Matching a helical binder to a surface of acids and hydrophobic side chains

The site on this thiamine phosphate synthase/TenI domain-containing protein, from an Alphaproteobacteria bacterium, posed a problem of mixed chemistry. Its strands offered aliphatic and aromatic side chains, while its loops carried aspartates and asparagines. A binder had to cover the hydrophobic surface without stranding the polar groups nearby. All structures and binding outcomes described here were computed, and none was measured.

Target sequence: MKQGLYLICGAETPDPITSFAKEKAGRPDALLCDPAGMTDAELRKFAAAVQAENVAFIVKNDVETALRIGADGVQIDYRPDIKKIRSKIGDIALGVLCATRDEAMRAGEAGADYIGFDGENAKELTEWWAELFNLPCVDFNPSDSSDSADFRVKPLGG

Starting design, a 72-residue minibinder: MSEAEEEIRRAYRMMKLSYMALERLKRKLLEEPPEDPEEREEARRAIEELERRYAERYGPAGLFYEELERRR

Computed backbone of the complex, before any changes:
Amino acid sequence: MKQGLYLICGAETPDPITSFAKEKAGRPDALLCDPAGMTDAELRKFAAAVQAENVAFIVKNDVETALRIGADGVQIDYRPDIKKIRSKIGDIALGVLCATRDEAMRAGEAGADYIGFDGENAKELTEWWAELFNLPCVDFNPSDSSDSADFRVKPLGG
Amino acid sequence: MSEAEEEIRRAYRMMKLSYMALERLKRKLLEEPPEDPEEREEARRAIEELERRYAERYGPAGLFYEELERRR
Repeated sequence: MKQGLYLICGAETPDPITSFAKEKAGRPDALLCDPAGMTDAELRKFAAAVQAENVAFIVKNDVETALRIGADGVQIDYRPDIKKIRSKIGDIALGVLCATRDEAMRAGEAGADYIGFDGENAKELTEWWAELFNLPCVDFNPSDSSDSADFRVKPLGG
Repeated sequence: MSEAEEEIRRAYRMMKLSYMALERLKRKLLEEPPEDPEEREEARRAIEELERRYAERYGPAGLFYEELERRR
């Protein structure tokens, strides 16, 4: 089964534009950017470079920054008020990082566009989700080689 | 690039996160179809409903996804 490729750009990634240029031959589908330590101008420049390759630019956690810089989506940790976030962000993608089956089901019902799992249970949760639900899932544990996720992840520069 | 082209490409980027699951469902129906014809038809209708929803949400990009993927 073909998986998508989801790149991860953490706050400690030096020179993210150059690092992304090395990865674009792998035809990534999306990139998750931790915006900490970057200005809006830096984020817009990085997002533009990523988006020029038709890669979705997703901002980690910071909903206001995602909207302000024109990101393609935002990924949040699970929280009870997801419907409010869904309403606030309009049509951009919403990912929700979940720790339990219940959180994933509630996030999907609330309007998430994809579900993410991490931690030591990520493989089990991903396999369970993929068998039962149509919403995409991402296994954010890079040591986890689950083929059941819709996306495999790769840290930028790693 | 025109404003219309930018909107189509934006929708395409947002669709990638949704369309991978749709492709998985289509491949599963092709490769491991249910024996029961009613179950096969139900699966086909579910796929069509998802395609309709994505076209409504993402507009023209939902209609041009395969062409946009080919151009990568």

The binder's first helix made most of the modelled contacts. Each round altered the best design so far and was judged against it.

Round 1 introduced R53E, which was predicted to destabilize binding. Arg53, in the binder's second helix, had no steady contact with the target, yet the variant could not be placed reliably. The contacts did not explain this, although reversing the charge may have been costly near an acidic site.

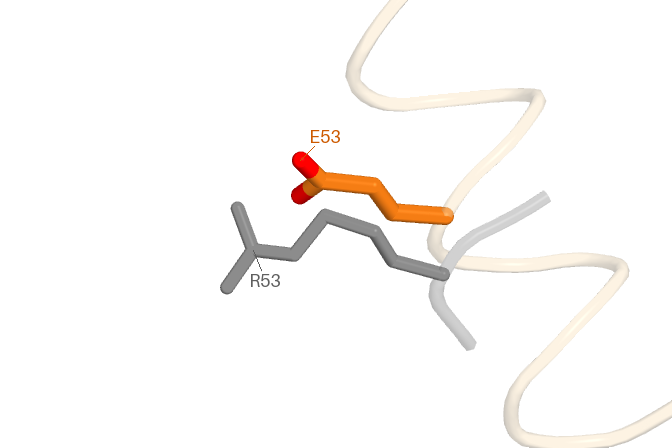
R53E, with no target residue near enough to draw; close-ups show old side chains in gray, new ones in orange and target residues in blue. Dashes in these pictures mark polar contacts in a single prediction; the text goes by what most predictions agree on, which may be fewer bonds.

With R13N in round 2, predicted engagement waned. The binder's Arg13 had lain against target Gln51, Asn54, Val55 and Ala56 and formed a salt bridge with target Asp72. Short, neutral asparagine presumably could not replace that reach and charge, and its placement was uncertain.

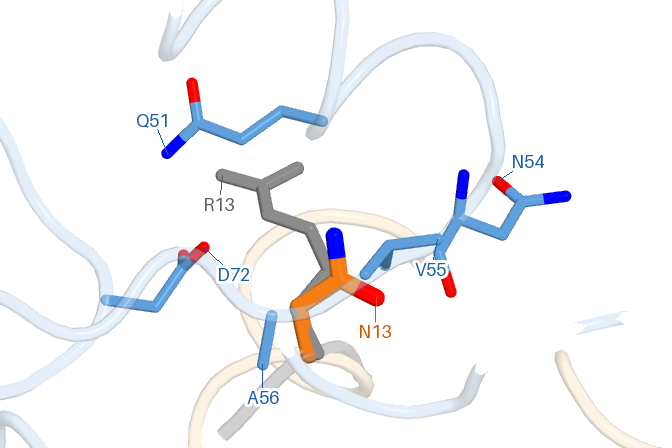
R13N beside target Gln51, Asn54, Val55, Ala56 and Asp72.

The K16F variant of round 3 was expected to bind more loosely. The binder's Lys16 had touched target Asp29 and hydrogen-bonded to the backbone of target Asn54. Phenylalanine has no side-chain donor, a plausible reason why no dependable complex emerged.

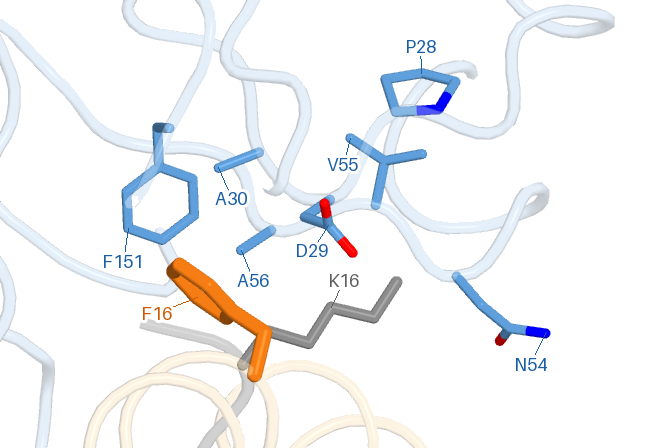
K16F among target residues including Asp29, Asn54 and Phe151.

Round 4 combined M20S/A21S/Y58R and gave roughly computed parity, though in a different binding arrangement. Binder position 20 traded contact with target Gln3 and Phe151 for a hydrogen bond to Asp113, while position 21 lost target Pro136. Position 58, which had grazed target Asp91, now met Asn134. Gains and losses may have cancelled, and the substitutions were not kept.

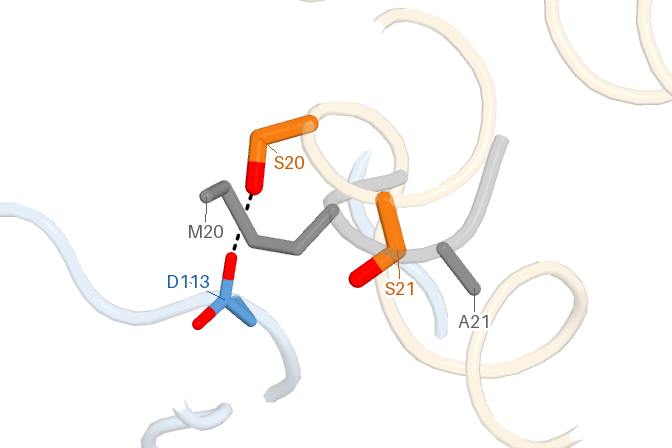
M20S/A21S with target Asp113, the old binder overlaid on the new arrangement.

In round 5, R24F/R27E/R72Q was predicted to be destabilizing. The binder's Arg24 had paired with target Asp150 and bonded to the Phe133 backbone, its terminal Arg72 had paired with target Asp29, and its Arg27 had only brushed the target's N terminus. The variant's position was unresolved. Losing two salt bridges was a likely cause, but the effects could not be separated.

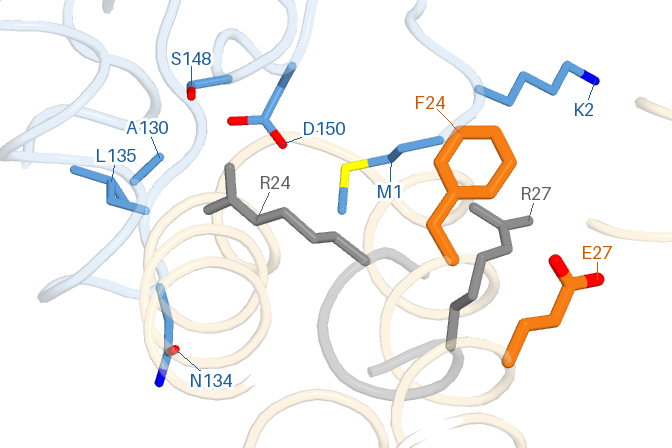
R24F/R27E overlaid on the earlier complex, near target residues including Met1, Lys2 and Asp150.

Modelled engagement fell with R10P in round 6. The binder's Arg10 had formed a salt bridge with target Asp91. Proline removed that charge and may also have distorted the first helix, leaving no credible fit.

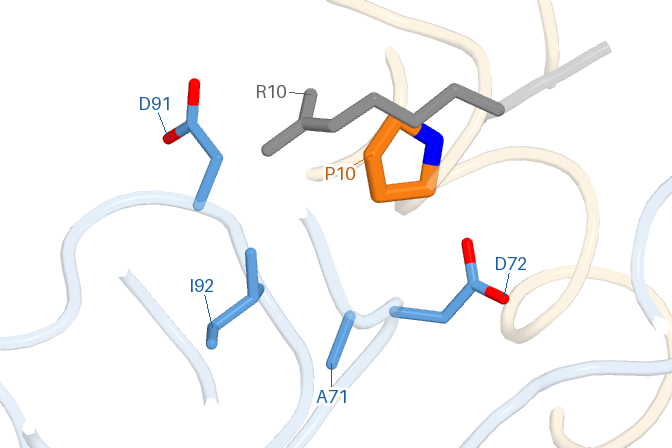
R10P beside target Ala71, Asp72, Asp91 and Ile92.

Round 7 tested R57H, and looser binding was predicted. Arg57, in the binder's second helix, had paired with target Asp113 despite the like charge of target Arg86 nearby. Histidine, shorter and mostly neutral, gave no reliable complex, suggesting that the salt bridge outweighed the repulsion.

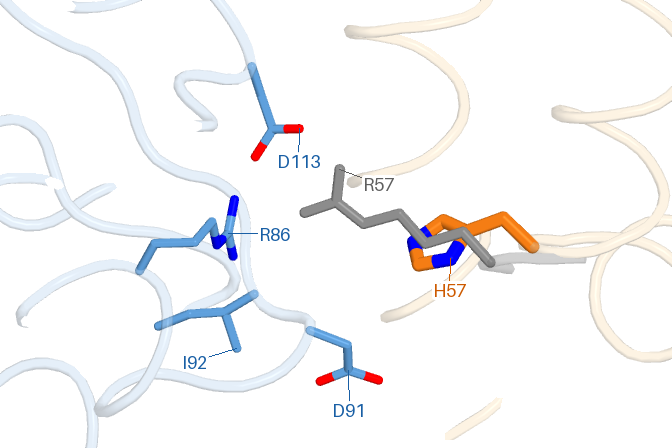
R57H overlaid on the earlier complex, with target Arg86, Asp91, Ile92 and Asp113.

For S18Q/A21N/R24P in round 8, the result was a computed loss. The binder's Ser18 had skimmed target Asp113 and Pro136, and its Ala21 had rested on Pro136. Proline removed the charge that paired with target Asp150 and risked bending the helix, but any of the three substitutions could have caused the uncertain fit.

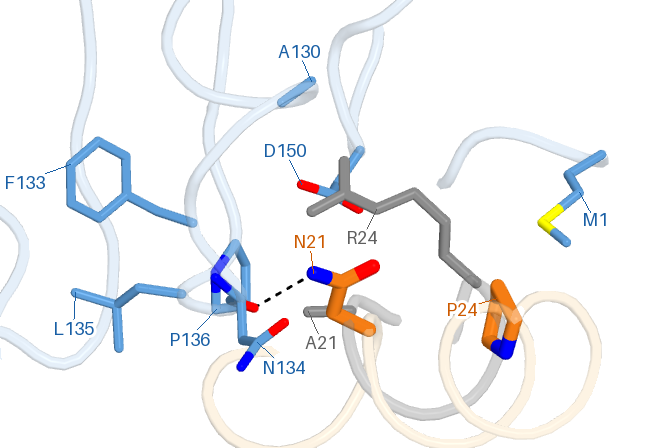
R24P and A21N near target residues including Phe133, Pro136 and Asp150.

K16E, in round 9, was destabilizing in the prediction, and the variant found no convincing position. Glutamate would bring negative charge toward target Asp29. Like phenylalanine, it also could not donate lysine's hydrogen bond to the target Asn54 backbone, a possible common cause.

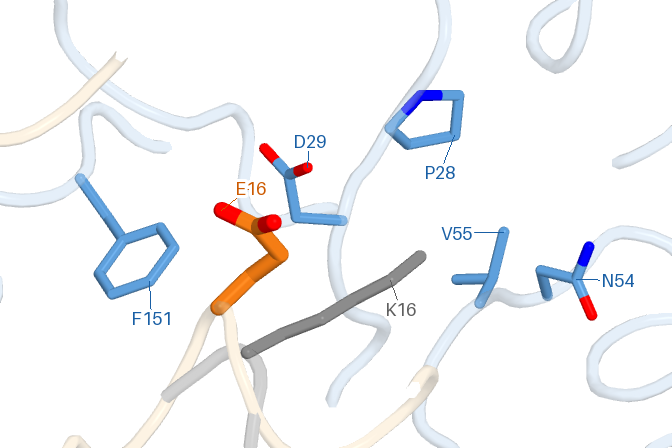
K16E beside target Pro28, Asp29, Asn54, Val55 and Phe151.

Predicted engagement declined with R9V/R57F/E69S in round 10. The binder gave up Arg9's hydrogen bond to target Asn54 and Arg57's salt bridge to target Asp113. Removing its third-helix Glu69 from beside target Asp29 might have eased repulsion, but the combination yielded no trustworthy complex.

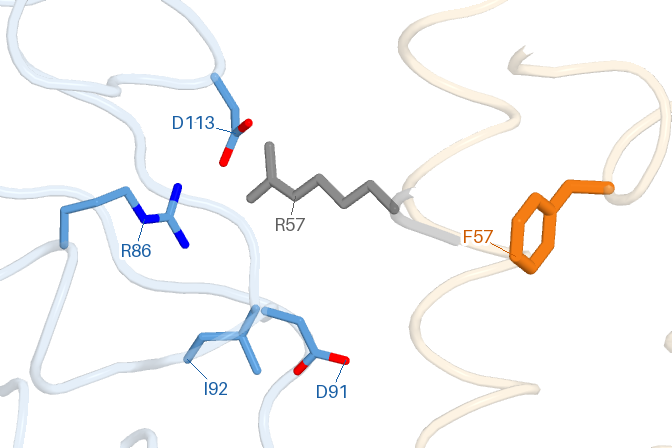
R57F overlaid on the earlier complex, with target Arg86, Asp91, Ile92 and Asp113.

The R10F variant of round 11 was modelled as a looser binder, with its placement in doubt. Phenylalanine suits a helix far better than proline does, so the loss common to both pointed to the missing salt bridge with target Asp91.

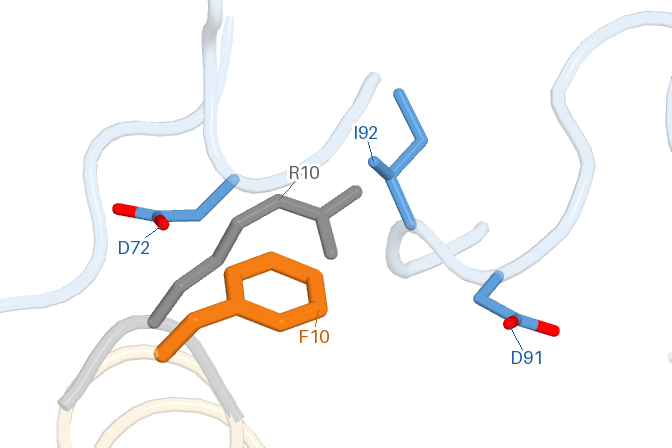
R10F beside target Asp72, Asp91 and Ile92.

Round 12 introduced M14Q, a predicted gain. The binder's Met14 had lain against target Asp72, Asp91 and Ile92, and glutamine kept the contacts with Asp72 and Ile92. An amide of similar length may have suited these acidic surroundings better, although no new hydrogen bond appeared. This became the best design so far.

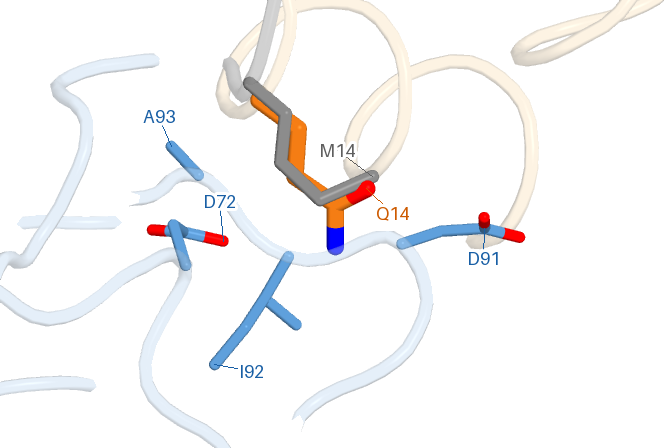
M14Q beside target Asp72, Asp91, Ile92 and Ala93.

In round 13, L17Y/A21L/R57K was computed to destabilize binding, and no clear arrangement emerged. The binder's Leu17 had nestled among target Tyr6, Ala30, Ile58, Tyr114 and Phe151, where tyrosine may have been too large. Leucine also added bulk beside target Pro136, and lysine may not have reproduced Arg57's bonds to the target backbone at Asp91 and Ile92. No single cause was isolated.

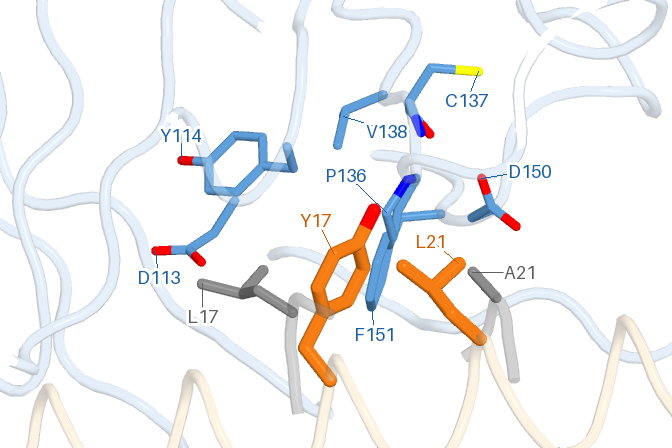
L17Y/A21L overlaid on the earlier complex, near target residues including Tyr114, Pro136 and Phe151.

With R9T/K16L/R57Q in round 14, predicted engagement dropped sharply and the fit was unresolved. Three basic binder residues disappeared together: two that hydrogen-bonded to target Asn54 and one that paired with target Asp113. The size of the loss may have reflected their combined removal.

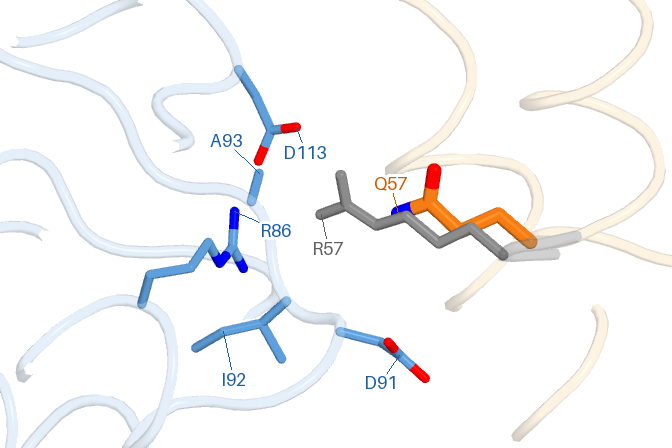
R57Q overlaid on the earlier complex, near target residues including Arg86, Asp91 and Asp113.

The A21E variant of round 15 was predicted to bind far more tightly. Alanine had touched target Pro136, whereas glutamate reached Asn134 and Leu135. The binder's Ser18, Met20 and Arg24 also gained contacts with target Asp113, Pro136 and Asn134, respectively. Glutamate formed no salt bridge with the target, so the benefit seemed to come from closer seating along this loop. A21E was carried forward.

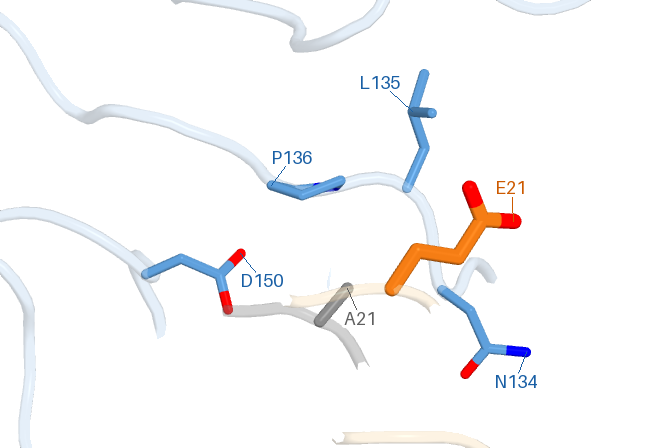
A21E beside target Asn134, Leu135, Pro136 and Asp150.

Round 16 combined R24K/K28R/Y54F and produced a computed gain. The binder's Lys24 kept the salt bridge and lay against target Asp150, but gave up arginine's contacts with target Phe133 and Asn134. Binder position 28 lost a hydrogen bond to Asn134, position 54 had no steady contact before or after, and Arg13 lost touch with target Ala56. These contacts did not explain the improvement, and all three substitutions were kept without individual credit.

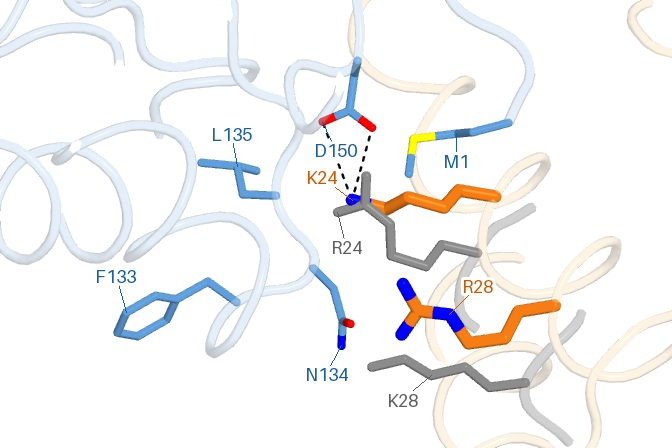
R24K/K28R near target Met1, Phe133, Asn134, Leu135 and Asp150.

R13L, in round 17, was predicted to be strongly destabilizing. The binder shifted, and leucine met target Ala30, Ala56, Ile58 and Phe151 instead of arginine's partners around Asp72. Among other changes, the binder's Lys16 gained a salt bridge to target Asp29, while its Tyr12 and Gln14 lost target Asn54 and Asp72, respectively. Together with R13N, this suggested that arginine's reach and charge held the helix in register.

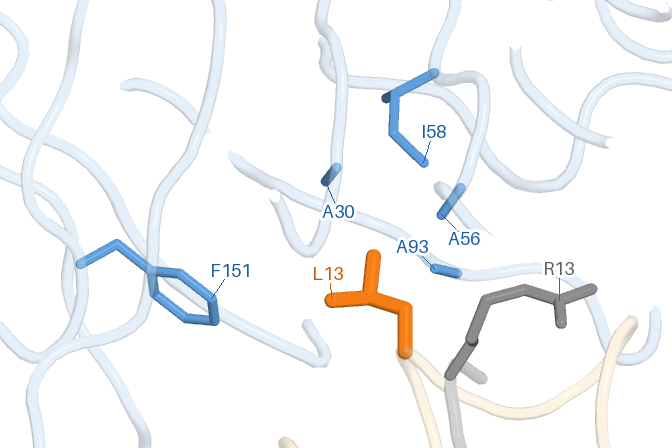
R13L with target Ala30, Ala56, Ile58, Ala93 and Phe151, the old binder overlaid on the new arrangement.

The best design overall came from round 16 and carried M14Q/A21E/R24K/K28R/Y54F. It was predicted to bind far better than the starting design, with a confidently modelled interface.

Final design: MSEAEEEIRRAYRQMKLSYMELEKLKRRLLEEPPEDPEEREEARRAIEELERRFAERYGPAGLFYEELERRR

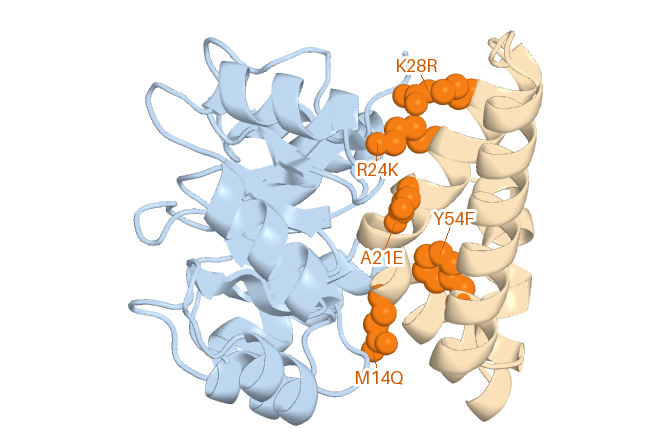
The final complex, with the target pale blue, the binder pale orange and the substituted side chains as orange spheres.

The predictions favored a hydrophobic center flanked by long polar side chains. On the binder, Leu17 covered the target's strand residues, with Met20 alongside at target Pro136 and Phe151, although neither position was tested alone. Arg13 paired with target Asp72 and Arg57 with target Asp91 and Asp113, while Lys16 lay beside target Asp29. Lys24 and Arg72 supplied further salt bridges to target Asp150 and Asp29. The binder's Arg10 and Arg53 also appeared worth keeping, though neither made a steady contact in the final model.

The clearest predicted gains from single substitutions came from glutamine at binder position 14, beside target Asp72 and Ile92, and especially glutamate at position 21, against the target loop from Asn134 to Pro136. The predictions argued against neutralizing or reversing the basic residues that faced target aspartates, against proline in the first helix, and against trading the salt bridge at position 13 for hydrophobic contact.